# Fitting a nanobody to a Maricaulales serine kinase

The site on this serine kinase from Maricaulales mixes two kinds of chemistry. Its helices and loops present nonpolar side chains alongside arginines, a histidine and acidic residues. A binder has to displace water from this surface without leaving polar groups buried and unpaired.

Target sequence: MTKVARKVTICNARGLHARAAAKFVELAQGFDATIHVSRDGETVNADSIMELLMLAAAKGSVIGIESEGPDAERAADSLTELVEARFHEDE

Starting nanobody (VHH): QVQLVESGGGMVQPGGSLRLSCAASGFIGDDDLMAWVRRAPGKGPEWVSTILWDDGKTYYADSVKGRFTISRDNAKNTLYLQMNSLKPEDTALYYCARRSGNYPGRGLNFFAYWGQGTQVTVSS

All structures and binding effects described here come from computational prediction, and none from measurement. Residues are numbered sequentially along each chain rather than by an antibody convention. In each round, a script mutates the best design so far, and the variant is compared with that design.

## 1. S100D

S100D, in the binder's CDR3 loop, leaves predicted binding about the same. The nanobody has no reliable placement on the target with either serine or aspartate, so the added negative charge has no identifiable partner. The mutation is not kept.

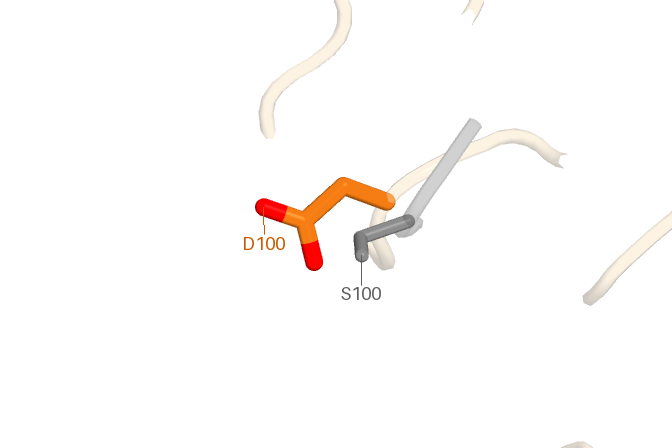
Close-up of S100D, with the old side chain gray and the new one orange; target residues, blue in other close-ups, are too distant to be drawn. Each close-up shows one of several predicted models, with close polar atoms joined by dashes; the text follows the consensus of the predictions, so the two can differ.

## 2. K57N

K57N, in CDR2, makes no appreciable difference to predicted affinity. The neutral asparagine finds no consistent partner on the target, and the starting pose is too uncertain to show what the positive lysine does. The starting design stays.

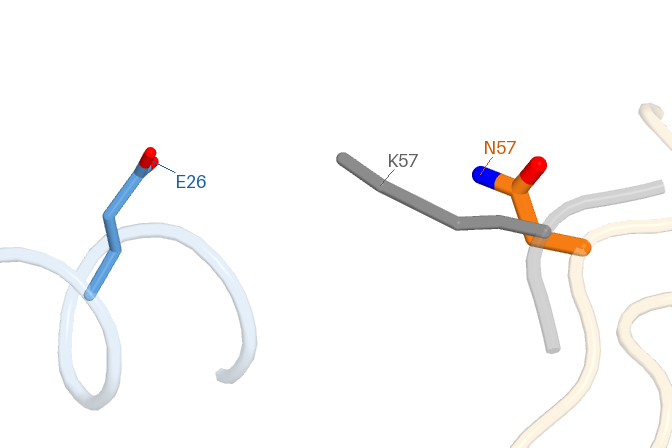
Binder mutation K57N with target E26.

## 3. R106N

With R106N in CDR3, the nanobody is predicted to bind about as well as before. A long cation becomes a short amide, but neither version docks convincingly, so there are no contacts to compare. R106 is retained.

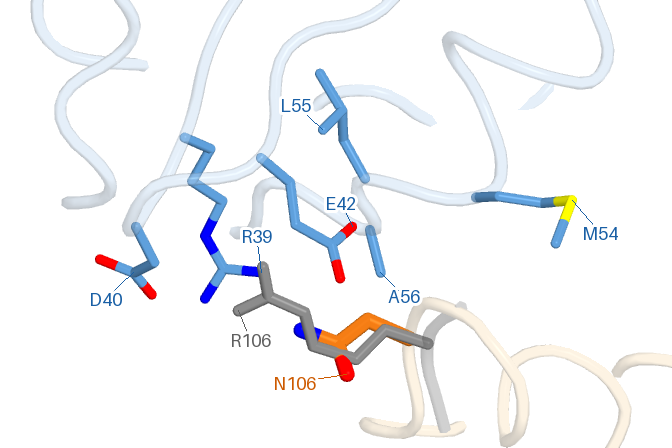
Binder mutation R106N with target R39, D40, E42, M54, L55 and A56.

## 4. L108F

L108F, also in CDR3, increases predicted affinity. The nanobody now takes a defined position, with F108 resting against M54 on a target helix. An aromatic face suits methionine's flexible, polarizable side chain, and probably offers it a broader surface than branched leucine does. F108 is carried forward.

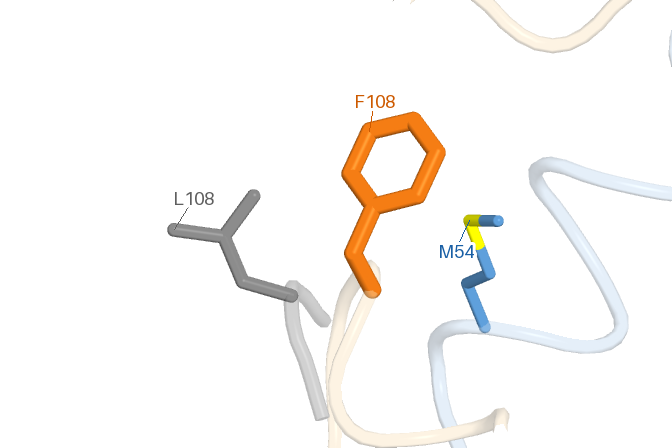
Binder mutation L108F with target M54.

## 5. F108S and F111Y

Together, the CDR3 mutations F108S and F111Y make predicted binding much weaker. Beforehand, binder F108 lies against target M54, and binder F111 against target M50 and M54. Afterward, the pose is no longer reliable. Serine removes a ring and tyrosine adds a hydroxyl beside nonpolar residues, so either could be responsible. Both are dropped.

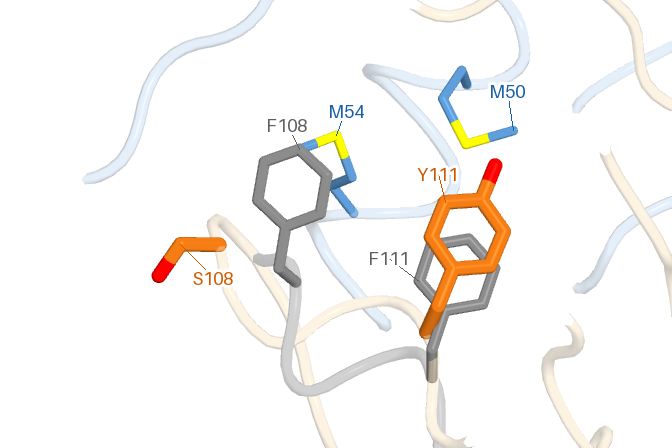
Binder mutations F108S and F111Y with target M50 and M54.

## 6. P104M and F111L

The variant carrying P104M and F111L in CDR3 is predicted to bind better. Where proline only grazes target A56, M104 reaches target G15, A56 and A58. L111 gives up the phenylalanine's contacts with target M50 and M54. Elsewhere, binder L33 meets target A18, while binder D31 and T50 lose their packing against target R14 and M50, respectively.

A flexible methionine plausibly fills the space above these small target residues, although neither mutation is tested alone. Both are kept.

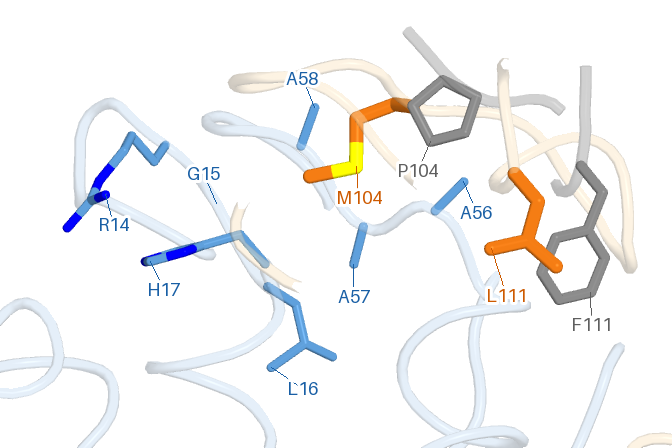
Binder mutations P104M and F111L with target R14 through H17 and A56 through A58.

## 7. K57N

Tried again on the best design so far, K57N decreases predicted affinity. In this pose the CDR2 lysine forms a salt bridge with E26 on a target helix. Asparagine, shorter and uncharged, makes no lasting contact, and binder L33 also leaves target A18. The lost charge pair is the likely cost, one that may have been hidden in round 2 by the lack of a settled starting pose. K57 stays.

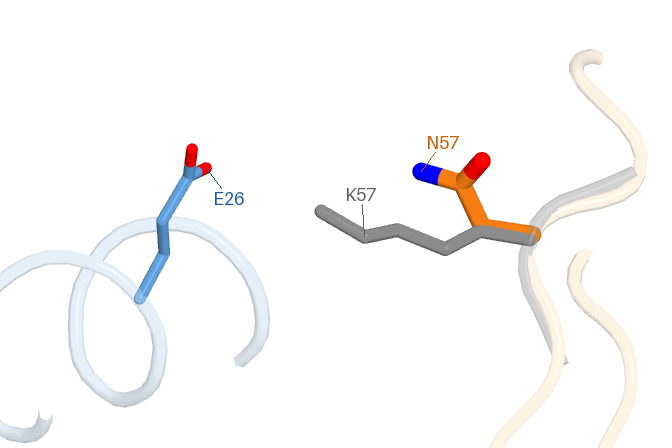
Binder mutation K57N beside target E26.

## 8. G107V

Predicted binding is much weaker with G107V in CDR3. The glycine's backbone forms a hydrogen bond with the backbone of target M54, whereas the valine variant has no dependable pose. Such a close approach may leave no room for a branched side chain, or may require backbone angles that valine adopts poorly. G107 is retained.

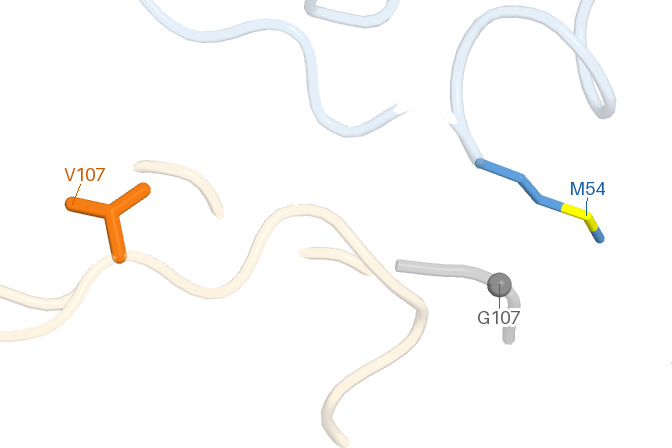
The G107V variant laid onto the earlier design's pose, with target M54.

## 9. N102D

N102D, in CDR3, leaves predicted affinity essentially unchanged. The asparagine only brushes target R14, and the aspartate holds no regular contact. Placing an acid near an arginine does not guarantee a salt bridge, since both can remain solvated. The mutation is set aside.

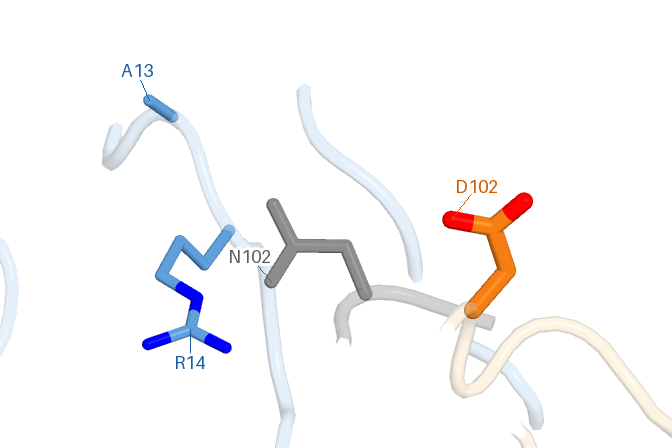
Binder mutation N102D with target A13 and R14.

## 10. R99M

After R99M, near the start of CDR3, predicted binding is about the same. Arginine lies against target H17, while methionine meets target L53 instead. Binder D31 gains a salt bridge with target R19, and binder R106 gains packing against target A56. These extra contacts bring no clear benefit, and the mutation is not adopted.

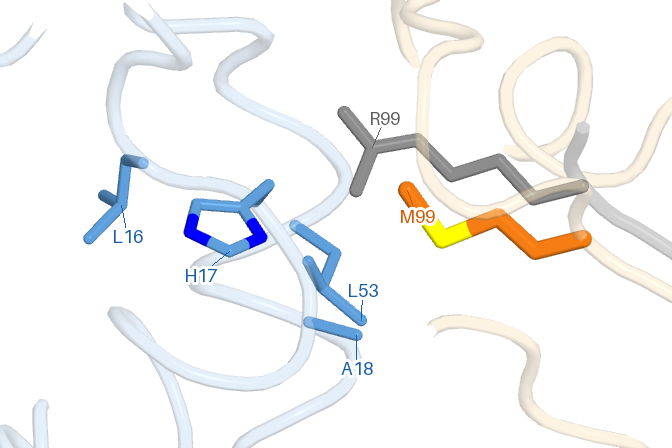
Binder mutation R99M with target L16, H17, A18 and L53.

## 11. F108W

F108W makes predicted binding stronger. Both rings sit against target M54, and the only other contact change is that binder L33 leaves target A18. Tryptophan's larger indole probably covers the methionine more fully from this CDR3 position. W108 joins the best design so far.

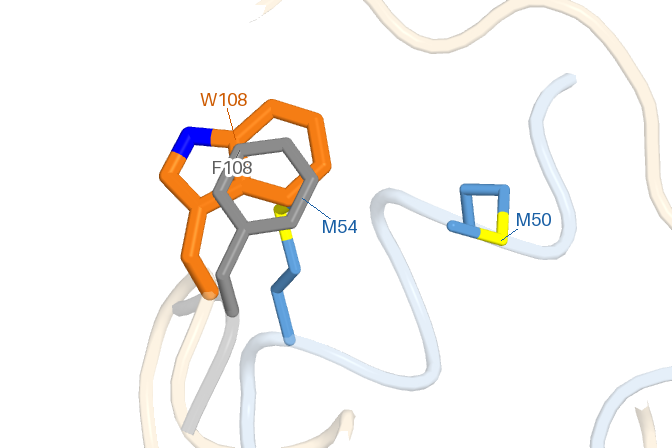
Binder mutation F108W with target M50 and M54.

## 12. R99N

Predicted affinity increases with R99N in CDR3. The arginine's packing against target H17 disappears, asparagine gains no stable partner, and binder F110 loses contact with target M54. These losses do not explain the gain. Since the long, neutral methionine makes little difference, shortening the side chain may matter more than removing its charge. N99 is carried forward.

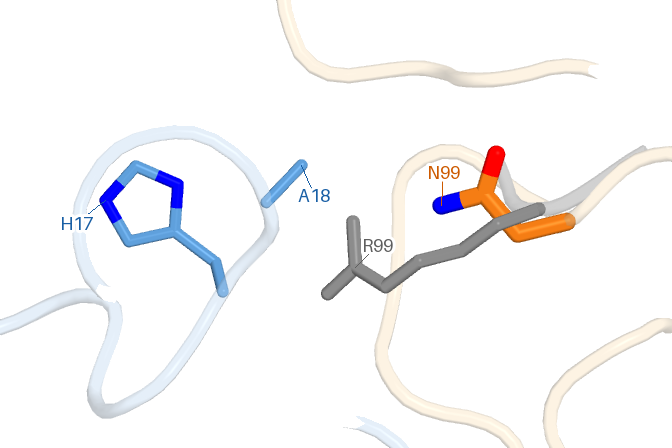
Binder mutation R99N with target H17 and A18.

## 13. W108L

W108L restores the original CDR3 leucine, and the variant is predicted to bind far worse. Leucine still touches target M54, which suggests that the size and aromatic character of this contact matter. Binder Y59 also loses its hydrogen bond to target E26. A new backbone hydrogen bond from binder D30 to target R19 and renewed packing of binder F110 against target M54 do not compensate. W108 stays.

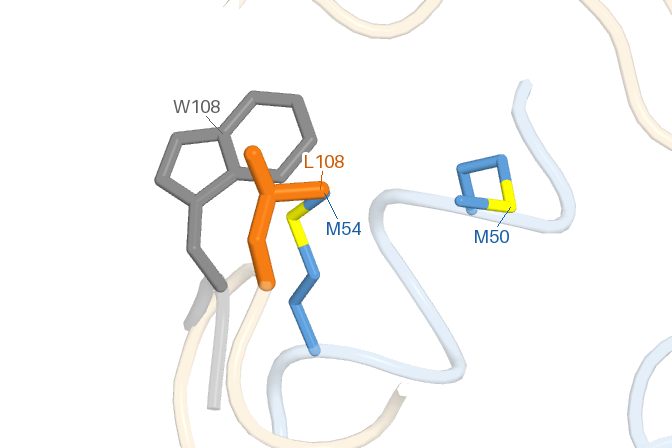
Binder mutation W108L with target M50 and M54.

## 14. A112P

A112P, near the end of CDR3, strengthens predicted binding. Neither residue consistently touches the target, but binder N102 now packs against target H17 and forms a hydrogen bond with it. Proline restricts the backbone, so it may act indirectly by holding CDR3 in a suitable shape. P112 is kept.

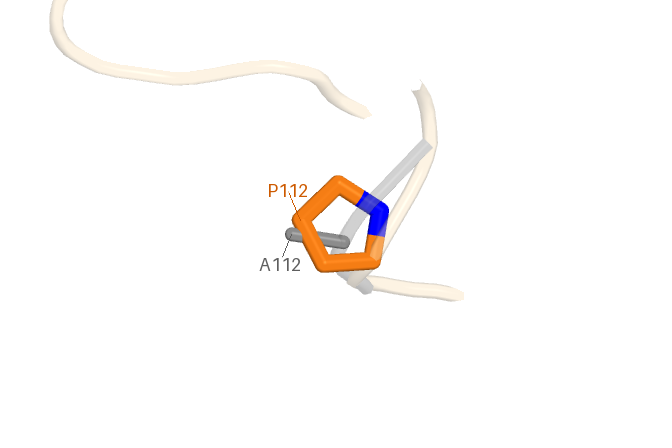
Binder mutation A112P, with no target residue near enough to be drawn.

## 15. Y59W

With Y59W in CDR2, the nanobody is predicted to bind worse. Tyrosine both rests on target I49 and forms a hydrogen bond with target E26. Tryptophan keeps the I49 contact and adds target A22, but lacks the hydrogen bond. Binder L33 and L52 reach target A18, while binder N102 stops packing against target H17. The extra nonpolar contact appears to be a poor trade for a well-placed hydroxyl. Y59 remains.

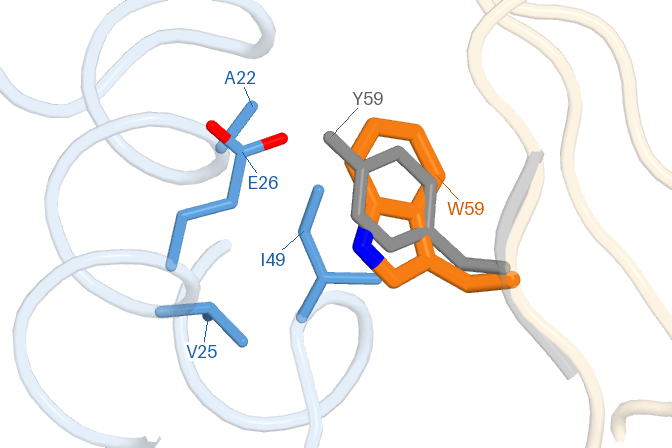
Binder mutation Y59W with target A22, V25, E26 and I49.

## 16. G105L

G105L, in CDR3, lowers predicted affinity. Despite its bulk, leucine only skims target L53, M54 and A56, as glycine does. Binder L52 and Y103 gain contact with target A18, and Y103 also with target H17. However, binder D55 loses its salt bridge with target R19, and binder N102 loses both its packing and its hydrogen bond with H17. The leucine may shift the loops at the expense of these polar pairings. It is not kept.

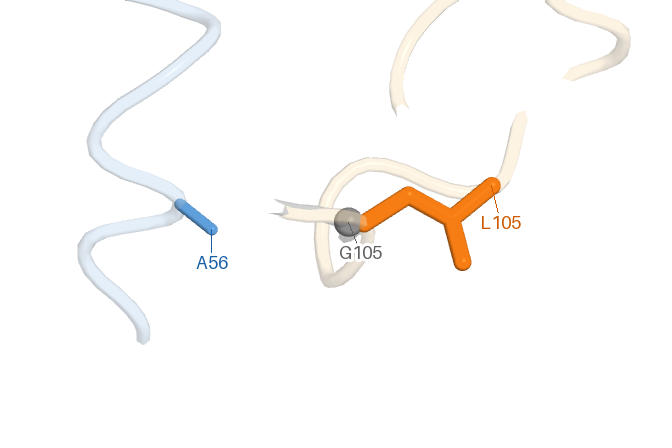
Binder mutation G105L with target A56.

## 17. M104L and W108V

Combining M104L and W108V in CDR3 sharply decreases predicted affinity. Binder M104 lies along target A56, A57 and A58, and leucine exchanges the A57 contact for target H17. Valine fails to maintain the tryptophan's contact with target M54, and binder N102 again loses its hold on H17. Round 13 makes the missing indole a likely contributor, but the two effects cannot be separated. Neither mutation is kept.

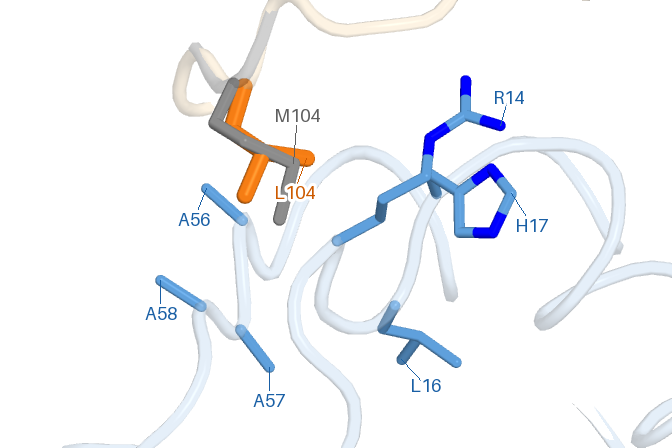
Binder mutation M104L with target R14, L16, H17, A56, A57 and A58.

## The final design and what the target favors

The best design overall comes from round 14. It carries R99N, P104M, L108W, F111L and A112P, all in CDR3. It has a confidently modelled interface and is predicted to bind far better than the start.

Final sequence: QVQLVESGGGMVQPGGSLRLSCAASGFIGDDDLMAWVRRAPGKGPEWVSTILWDDGKTYYADSVKGRFTISRDNAKNTLYLQMNSLKPEDTALYYCARNSGNYMGRGWNFLPYWGQGTQVTVSS

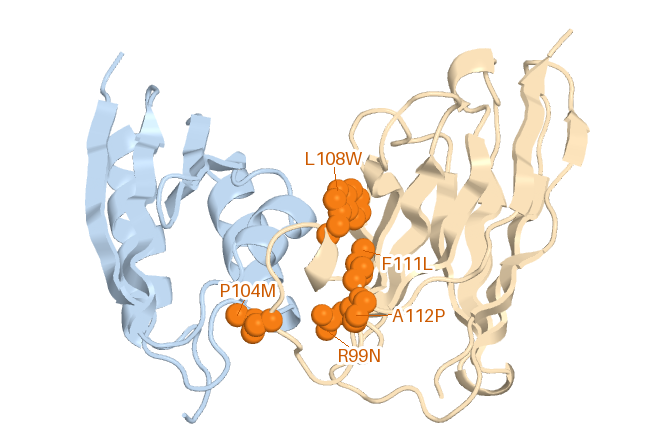
The whole final complex, with the target pale blue, the binder pale orange and the side chains that differ from the start as orange spheres.

The predictions favor a binder that covers the target's nonpolar helical patch. A large aromatic at binder position 108, with tryptophan the best tried, lies against target M54, while binder G107 bonds to that residue's backbone. Binder F110 covers target M50 and L53, and framework W47 covers target I49 and M50, though neither binder position is varied. Binder M104 extends the coverage to the target's A56 to A58 loop, but its individual contribution is unknown.

Around this patch, the predictions favor matched polar partners. Target E26 takes a salt bridge from binder K57 and a hydrogen bond from binder Y59, and target H17 pairs with binder N102. In the final model, binder D31 pairs with target R14, binder D54 and D55 with target R19, and binder R106 with target D40 and E42. The match is imperfect, since K57 and R106 also approach the like charges of target R19 and R39, respectively. Asparagine at binder position 99 and proline at 112 are favored without steady contacts of their own.

The changes to avoid in the binder, according to these predictions, are a smaller, nonaromatic residue at 108, branched side chains in place of G105 or G107, and any trade of the polar pairings with target E26, R19 or H17 for extra nonpolar contact.